Side-chain replacements in a minibinder against a Bacillaceae flagellar protein

The target is a flagellar protein from Bacillaceae.

Target sequence: MNKLGFQANPAHVLSQPKLPLRQKPIIQQGFQHHFQAAVSPTEKLTISKHAQMRMNERNIQIAPQTWGKIEGKANEAKKMGVTESLIITDNAALIISTKNNKVITVMDRDEASSQIFTNINGTIILD

Starting binder: QPRNLVFPFPVRASDGRYYLAWVRVRDGRVQLLSARPLPARDFPRAERRARRALRREGYSAEAIDEIARRIERALRRAQ

Structure prediction before any mutation:
Amino acid sequence: MNKLGFQANPAHVLSQPKLPLRQKPIIQQGFQHHFQAAVSPTEKLTISKHAQMRMNERNIQIAPQTWGKIEGKANEAKKMGVTESLIITDNAALIISTKNNKVITVMDRDEASSQIFTNINGTIILD
Amino acid sequence: QPRNLVFPFPVRASDGRYYLAWVRVRDGRVQLLSARPLPARDFPRAERRARRALRREGYSAEAIDEIARRIERALRRAQ
Repeated sequence: MNKLGFQANPAHVLSQPKLPLRQKPIIQQGFQHHFQAAVSPTEKLTISKHAQMRMNERNIQIAPQTWGKIEGKANEAKKMGVTESLIITDNAALIISTKNNKVITVMDRDEASSQIFTNINGTIILD
Repeated sequence: QPRNLVFPFPVRASDGRYYLAWVRVRDGRVQLLSARPLPARDFPRAERRARRALRREGYSAEAIDEIARRIERALRRAQ
């Protein structure tokens, strides 16, 4: 369930529930960190329903620490005027609307190897 | 309007090693964004996929060869 704990759920309003009440070695992490962000102005990303479905179908797992880096870099890019960004991690490529704070699509690196990315105005490499 | 394309492309460096380069192409200019080692066994498939994607975008085989050469040159300068 930990995939869902971060990949499915970074955008909901902080409440107590996410602590993936089931097992948890993973879980509480990202959600509780978001709550504490009231002290630090790091905006969270919403994962679109389409992107979530793709991550589940392709078994794309993005670690909580990597989501933190993605969110931090997306916020920096937004301040520089980026509205849509490509983000490359060690196992995935993401398209993110920094205007809407939303992950629009996610794919693995194999799928990305056959893509040409257009209509983006930012590129962030996290390897 | 000028197109801004970002894509991965596998190349062989002057040291004989293979890399997967991420590049931006705008107005015929190639900017190297990153390069990561690519196992030699993976190069043929990566090359086929990258070339197919560029053909789908309307590039001729000759144009793709020129893009590849420019990426190799950019990688050499970054060494």

All structures here are predicted, and every binding outcome is computed from them rather than measured.

Round 1 changes the binder's proline 8 to glutamate and glutamate 57 to aspartate. Pro8, on the first strand, rests against target Ser113, and Glu57, on the first helix, against target Ile116. Computed for this pair: much weaker binding. No reliable pose emerges. Burying a charge at position 8 may be costly, though either replacement could be responsible.

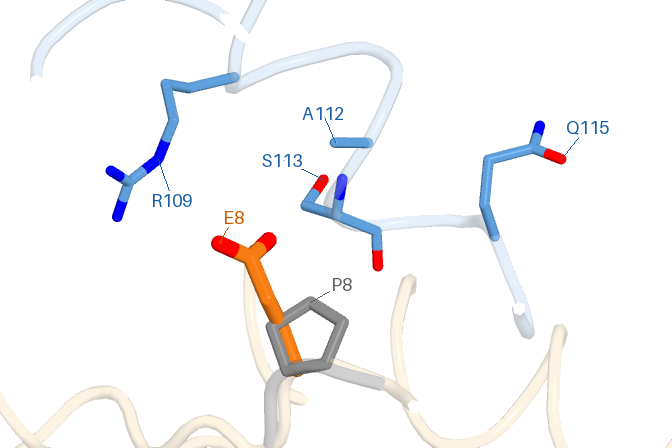
Proline 8 to glutamate on the parent's pose near target Arg109, Ala112 and Ser113, with the old side chain gray, the new orange and target residues blue. Dashes in these pictures mark polar contacts in a single prediction; the discussion ignores those that don't recur across predictions.

Round 2 changes proline 8 to phenylalanine, aspartate 42 to lysine and glutamate 57 to glutamine. Helical Asp42, unlike the other two, has no steady target partner. Predicted binding deteriorates sharply versus the parent. The model cannot place the binder confidently, so contacts offer no explanation.

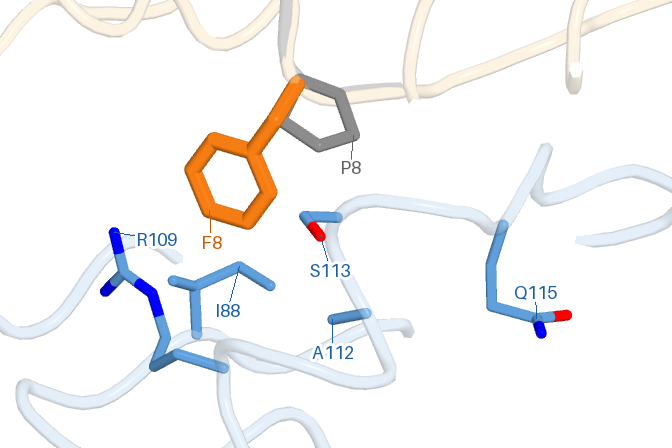
Proline 8 to phenylalanine on the parent's pose, near target Ile88, Ala112 and Ser113.

Round 3 changes leucine 5 to isoleucine and proline 8 to phenylalanine. Leu5, on the first strand, lies against target Ile116 and Thr118. The variant's modelled binding falls far short of the parent's, with no dependable pose. The large ring may lack room in these surroundings.

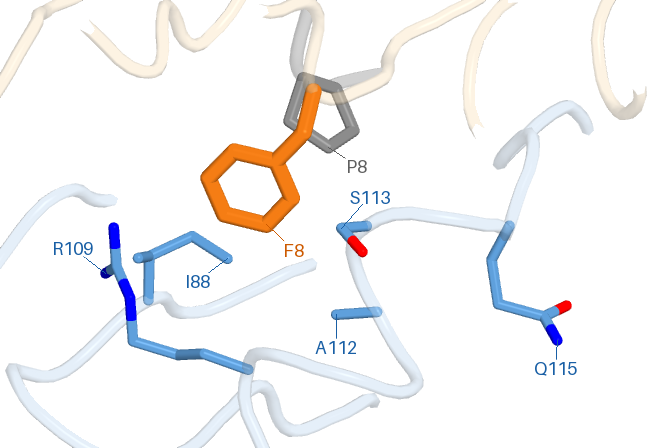
Proline 8 to phenylalanine, near target Ile88, Ala112 and Ser113.

Round 4 changes leucine 5 to tryptophan, arginine 24 to histidine and alanine 53 to glycine. Leu5 and helical Ala53 both meet target Ile116, with Ala53 also reaching Ser114, while second-strand Arg24 grazes target Thr123. If tested, this variant is expected to come out far behind the parent. Its placement is uncertain. Tryptophan may be too bulky, and glycine tends to loosen helices.

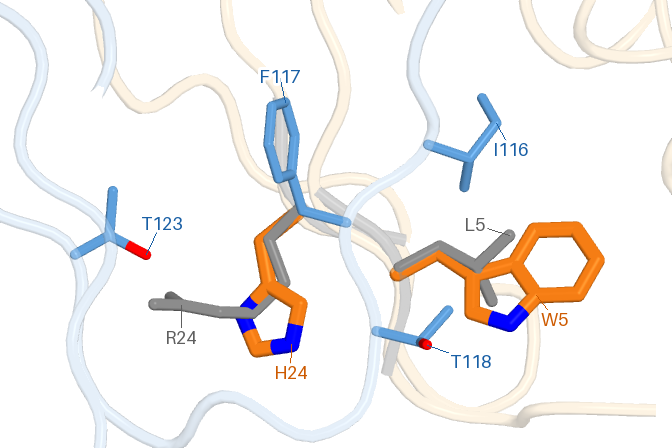
Leucine 5 to tryptophan and arginine 24 to histidine on the parent's pose, near target Ile116, Thr118 and Thr123.

Round 5 changes leucine 5 to isoleucine, alanine 46 to phenylalanine and glutamate 57 to glutamine. Leu5 and Glu57 touch target Ile116, whereas helical Ala46 makes no lasting contact. Computed for this trio: tighter binding, making it the new parent. Ile5 and Gln57 keep their predecessors' partners, and Phe46 reaches target Arg109, Asp110 and Ser113. Binder Ser34 trades contact with target Ile125 for a hydrogen bond to Asp127. The added surface at 46 may help, as may isoleucine's preference for strands, but neither is isolated.

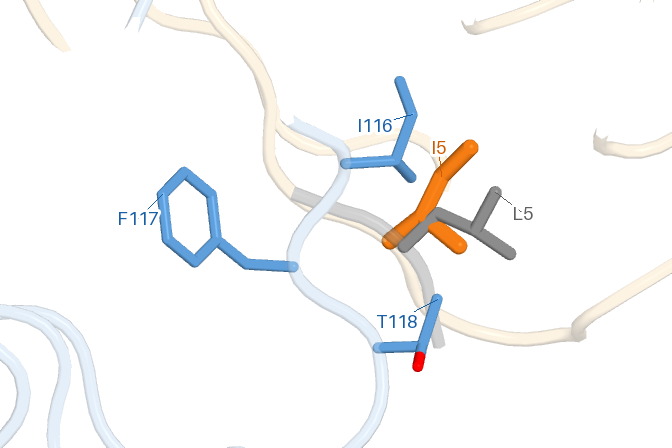
Leucine 5 to isoleucine, beside target Ile116, Phe117 and Thr118.

Round 6 changes tryptophan 22 to tyrosine and serine 34 to asparagine. Second-strand Trp22 covers target Leu86, Ile88, Ala93, Ala112 and Phe117, and third-strand Ser34 bonds to target Asp127. Predicted binding drops steeply versus the parent. Of that patch, Tyr22 retains only Ile88, and Asn34 lies against Ile125 without the hydrogen bond. Leaving the hydrophobic patch uncovered is a likely cost.

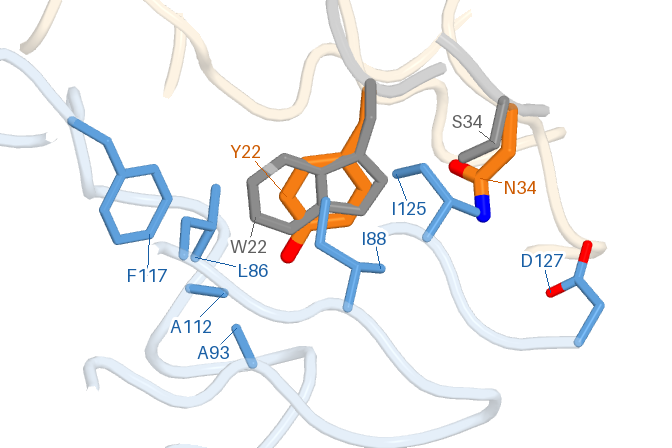
Tryptophan 22 to tyrosine and serine 34 to asparagine, near target Leu86, Ile88, Ile125 and Asp127.

Round 7 changes phenylalanine 7 to asparagine and leucine 54 to glutamine. From strand and helix respectively, the old residues close around target Ile116. The variant's computed binding badly underperforms the parent's. No credible pose results, plausibly because polar amides make poor neighbors for isoleucine.

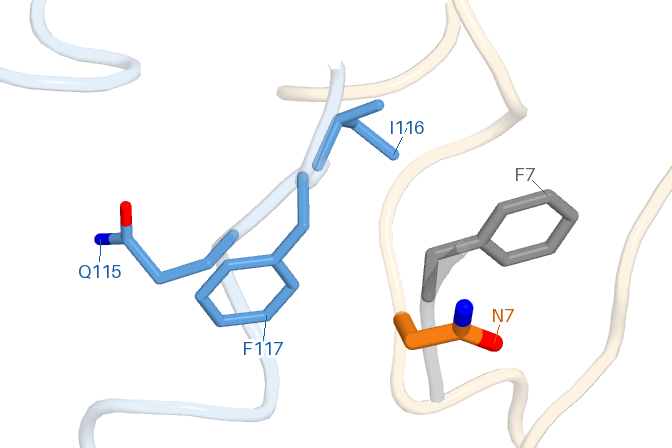
Phenylalanine 7 to asparagine on the parent's pose, near target Gln115, Ile116 and Phe117.

Round 8 changes tryptophan 22 to leucine and glutamine 57 to lysine. Trp22 spans the target's hydrophobic patch, and Gln57 borders target Ile116. In a test, the variant is predicted to trail the parent widely. Lys57 still meets Ile116, but Leu22 only brushes Ile88 and Ile125, the binder shifts, and its Val6 loses target Leu86. Probably nothing fills the space the tryptophan leaves.

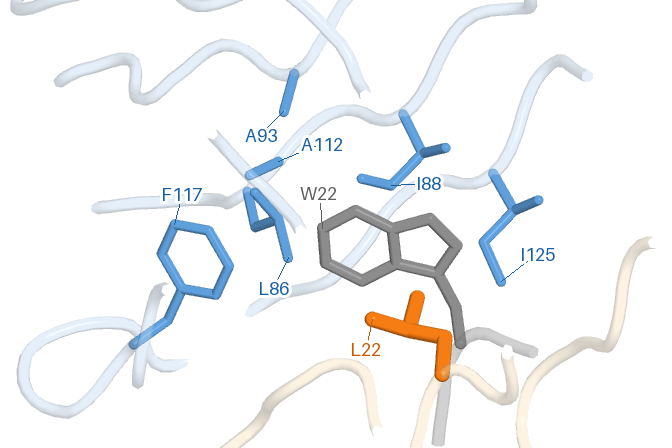
Tryptophan 22 to leucine, near target Leu86, Ile88, Ala112 and Phe117.

Round 9 changes leucine 20 to alanine and alanine 53 to leucine. Second-strand Leu20 skims target Arg109, and Ala53 abuts target Ile116. The computed result is much weaker binding. Ala20 has no steady contact. Leu53 adds Ser114, but the pose moves, breaking binder Arg45's salt bridge to target Asp110 and binder Arg49's bond to its backbone. The larger residue may wedge the helix away.

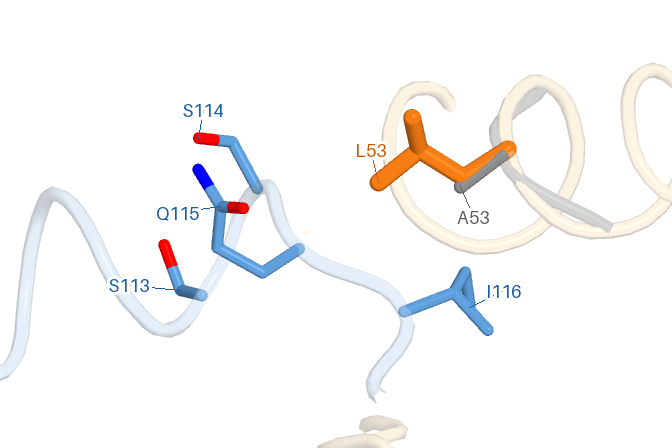
Alanine 53 to leucine near target Ser114 and Ile116, with the parent laid onto the new pose.

Round 10 changes phenylalanine 7 to glutamate and leucine 33 to valine. Phe7 touches target Ile116, and third-strand Leu33 touches target Ile125. Modelled binding worsens greatly versus the parent, and no trustworthy pose appears. A carboxylate likely suits Ile116 poorly, although the shorter valine may contribute.

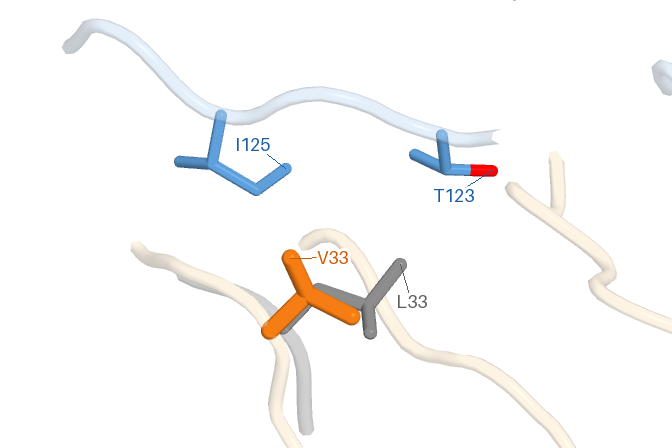
Leucine 33 to valine on the parent's pose, near target Thr123 and Ile125.

Round 11 changes asparagine 4 to arginine, phenylalanine 7 to tyrosine and arginine 49 to lysine. First-strand Asn4 grazes target Phe117 and Thr118, and Phe7 meets target Ile116. Helical Arg49 forms a salt bridge with target Asp110, hydrogen-bonds to its backbone and to Ser113, and leans on Ser114. The variant's predicted binding is far below the parent's, with no settled pose. Lysine keeps the charge but probably cannot reproduce arginine's spread of hydrogen bonds.

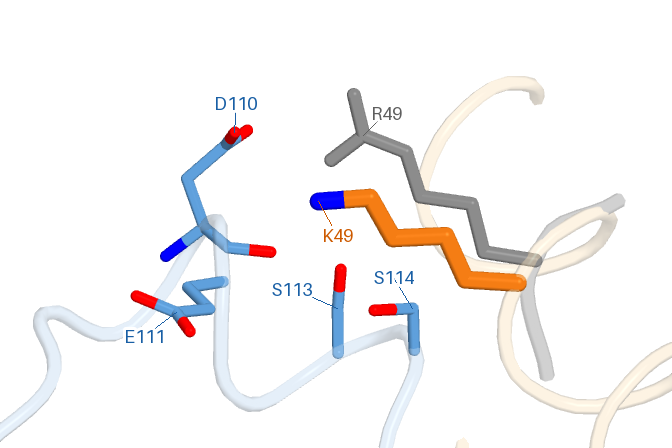
Arginine 49 to lysine on the parent's pose, near target Asp110, Ser113 and Ser114.

Round 12 changes proline 8 to phenylalanine, phenylalanine 46 to leucine and alanine 50 to isoleucine. All three old residues meet target Ser113, helical Ala50 only faintly, and Phe46 also reaches Arg109 and Asp110. If tested, this combination is expected to finish far behind the parent. Phe8 contacts target Arg109, Ala112 and Ser113, while Leu46 and Ile50 make only glancing contacts. Binder Trp22 gives up Ala112 for Ile125, suggesting that the two rings compete for space.

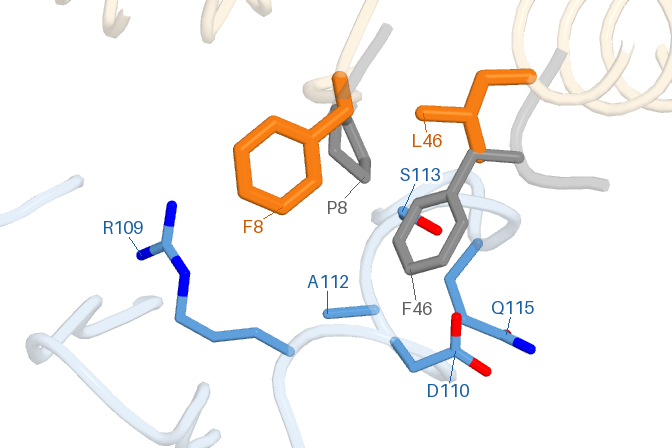
Proline 8 to phenylalanine and phenylalanine 46 to leucine, near target Arg109, Ala112 and Ser113.

Round 13 changes proline 8 to phenylalanine, arginine 36 to asparagine and arginine 56 to tryptophan. Pro8 touches target Ser113, third-strand Arg36 lies against target Asp90 and Asp127, and helical Arg56 skims target Met1. Computed for these replacements: far weaker binding, without a reliable pose. Crowding at position 8 and lost positive charge near the aspartates are both plausible causes.

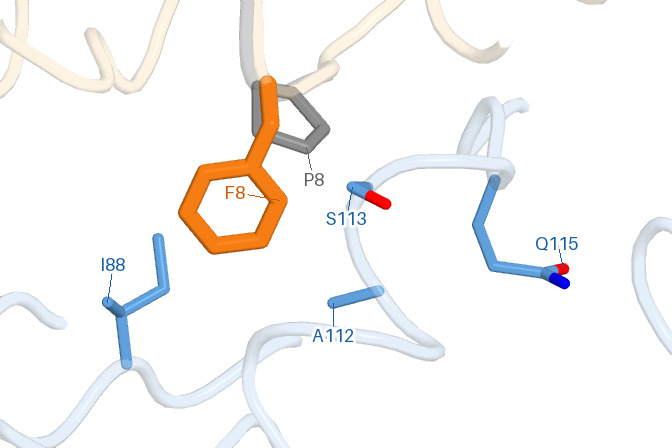
Proline 8 to phenylalanine on the parent's pose, near target Ile88, Ala112 and Ser113.

Round 14 changes leucine 33 to arginine and glutamine 57 to methionine. The old residues touch target Ile125 and Ile116, respectively. Predicted binding declines markedly versus the parent. Met57 keeps its partner, but Arg33 only skirts Thr123 and Ile125, the binder moves, and its Ser34 loses the bond to target Asp127. A long, charged side chain seems ill suited here.

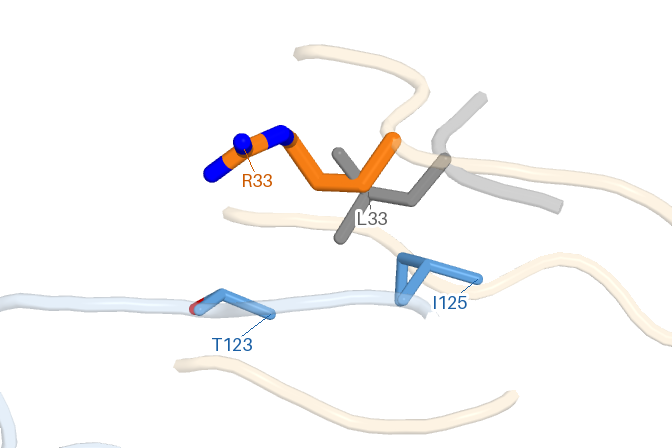
Leucine 33 to arginine, beside target Thr123 and Ile125.

Round 15 changes proline 8 to aspartate, arginine 36 to glutamate and alanine 53 to glutamate. Pro8 meets target Ser113, Arg36 the target's Asp90 and Asp127, and Ala53 its Ile116. The variant's modelled binding lags far behind the parent's, and its position is unresolved. Glu36 would probably repel the aspartates, while the other acids risk burial.

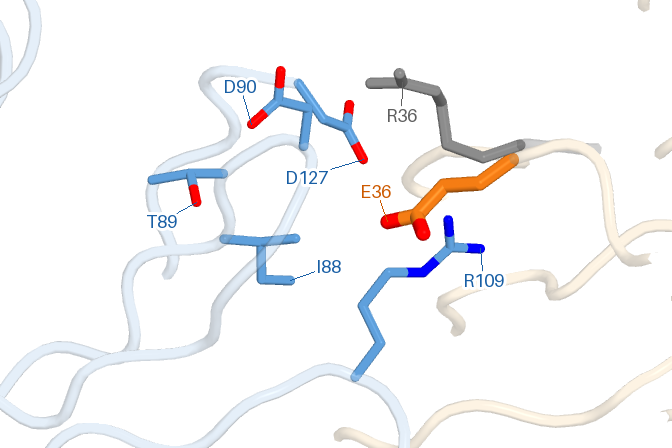
Arginine 36 to glutamate on the parent's pose, near target Asp90, Arg109 and Asp127.

Round 16 changes phenylalanine 46 to glutamine and alanine 50 to isoleucine. Phe46 lies across target Arg109, Asp110 and Ser113, and Ala50 just reaches Ser113. If tested, this pair is expected to come out ahead, so it becomes the parent. Gln46 touches only Ser113, but Ile50 settles against target Ser114 and Ile116, and binder Arg49 gains a hydrogen bond to Ser114. Binder Ser34 loses its bond to target Asp127. Isoleucine may fill a gap, with glutamine suiting the polar surface nearby.

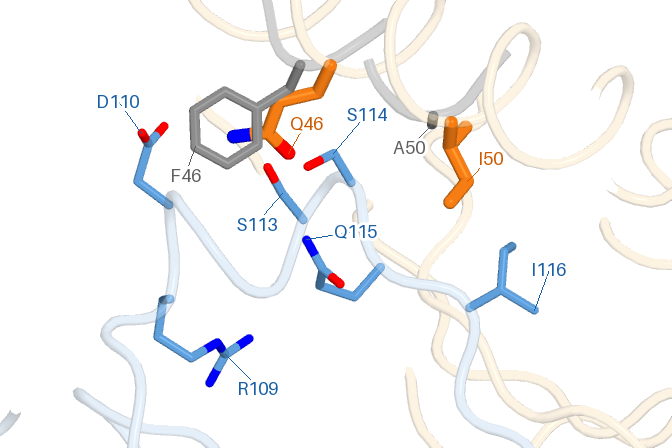
Phenylalanine 46 to glutamine and alanine 50 to isoleucine, near target Ser113, Ser114 and Ile116.

Round 17 changes arginine 3 to leucine, proline 8 to phenylalanine and glutamine 46 to phenylalanine. Arg3, in a loop, has no steady partner, and the others touch target Ser113. The computation gives much weaker binding. Leu3 stays unengaged, Phe46 meets Ser113, and Phe8 reaches Arg109, Ala112 and Ser113. Binder Trp22 again trades target Ala112 for Ile125, and binder Arg49 loses its bond to the target's Asp110 backbone, consistent with crowding.

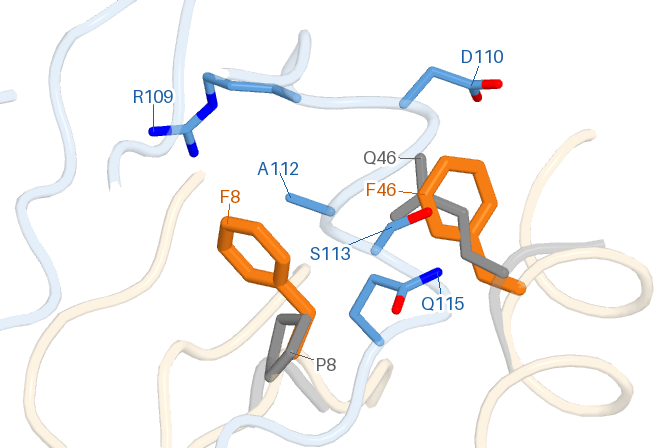
Proline 8 to phenylalanine and glutamine 46 to phenylalanine, near target Arg109, Ala112 and Ser113.

Round 18 changes proline 8 to phenylalanine, tryptophan 22 to leucine and leucine 33 to histidine. Pro8 touches target Ser113, Trp22 covers target Leu86, Ile88, Ala112 and Phe117, and Leu33 meets target Thr123. Predicted binding improves over the parent, and all three carry forward. Phe8 now reaches Ile88 as well as Ala112 and Ser113, Leu22 rests on Leu86, and His33 keeps Thr123. Binder Arg24 and Gln46 gain hydrogen bonds to the target's Ile120 backbone and Ser113, respectively. Phe8 and Leu22 each appeared in poorer variants when apart, so the smaller leucine probably makes room for the ring, which fills the vacancy. His33's share is unknown.

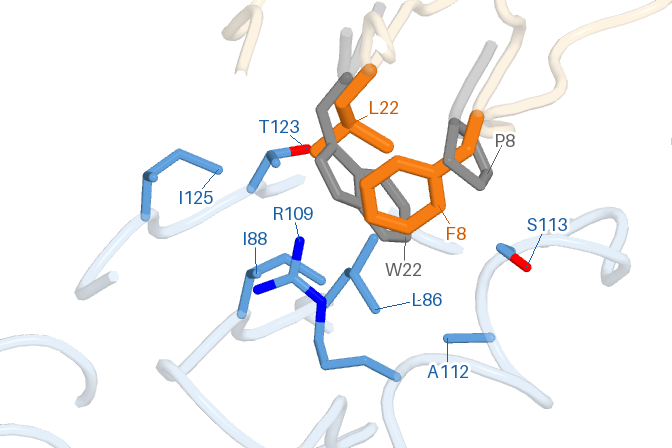
Tryptophan 22 to leucine and proline 8 to phenylalanine, near target Leu86, Ile88, Ala112 and Ser113.

Round 19 changes phenylalanine 8 to methionine, leucine 22 to phenylalanine and leucine 54 to proline. Phe8 covers target Ile88, Ala112 and Ser113, Leu22 touches target Leu86, and Leu54 target Ile116. The variant's computed binding greatly underperforms the parent's, with no convincing pose. Proline likely disrupts the helix, obscuring any effect of the other replacements.

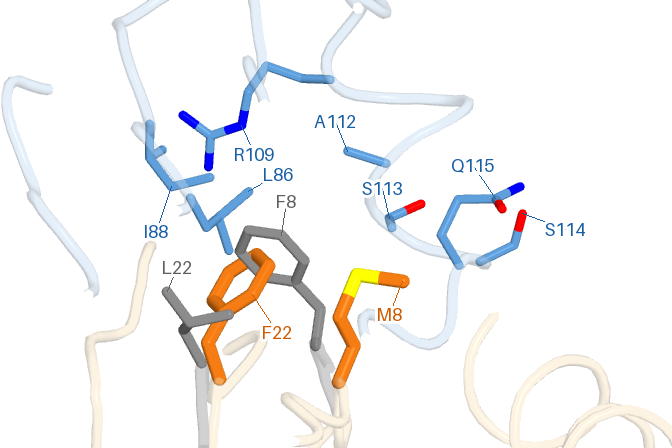
Phenylalanine 8 to methionine and leucine 22 to phenylalanine on the parent's pose, near target Leu86, Ile88 and Ala112.

The best design comes from round 18 and differs from the start by Ile5, Phe8, Leu22, His33, Gln46, Ile50 and Gln57. Its interface is confidently modelled, and its predicted binding is far better than the starting binder's.

Final binder: QPRNIVFFFPVRASDGRYYLALVRVRDGRVQLHSARPLPARDFPRQERRIRRALRRQGYSAEAIDEIARRIERALRRAQ

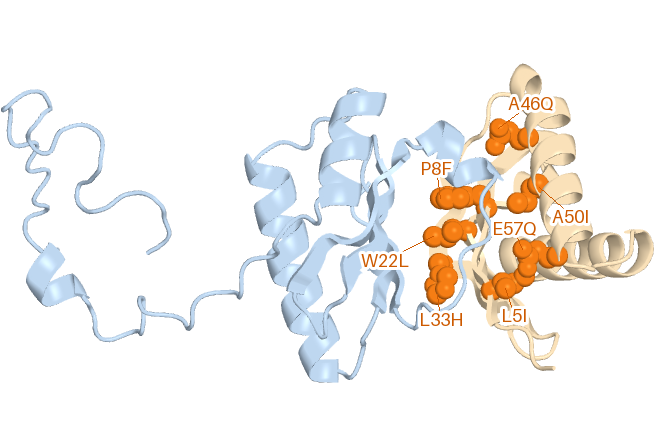
The final complex, with the target pale blue, the binder pale orange and side chains that differ from the start as orange spheres.

The predictions favor a binder whose Val6 pairs backbone to backbone with target Phe117, and whose Ile5, Phe7, Ala53, Leu54 and Gln57 surround target Ile116 with uncharged, mostly hydrophobic side chains. The target's Leu86, Ile88 and Ala112 appear to want hydrophobic cover with a single large ring between binder positions 8 and 22, as in Phe8 with Leu22. Along the target's helix, the models favor binder Arg45 and Arg49 at Asp110, polar Gln46 at Ser113 and branched Ile50 at Ser114. Binder Arg36 supplies a salt bridge to target Asp127, despite lying near the like-charged target Arg109.

Because replacements came in groups, the warnings are inferences. The predictions disfavor Phe8 together with Trp22, shrinking position 22 without filling the gap, polar residues at 7 and 54, acids at 8 and 36, arginine at 33, lysine at 49, and anything but alanine among the residues tried at 53.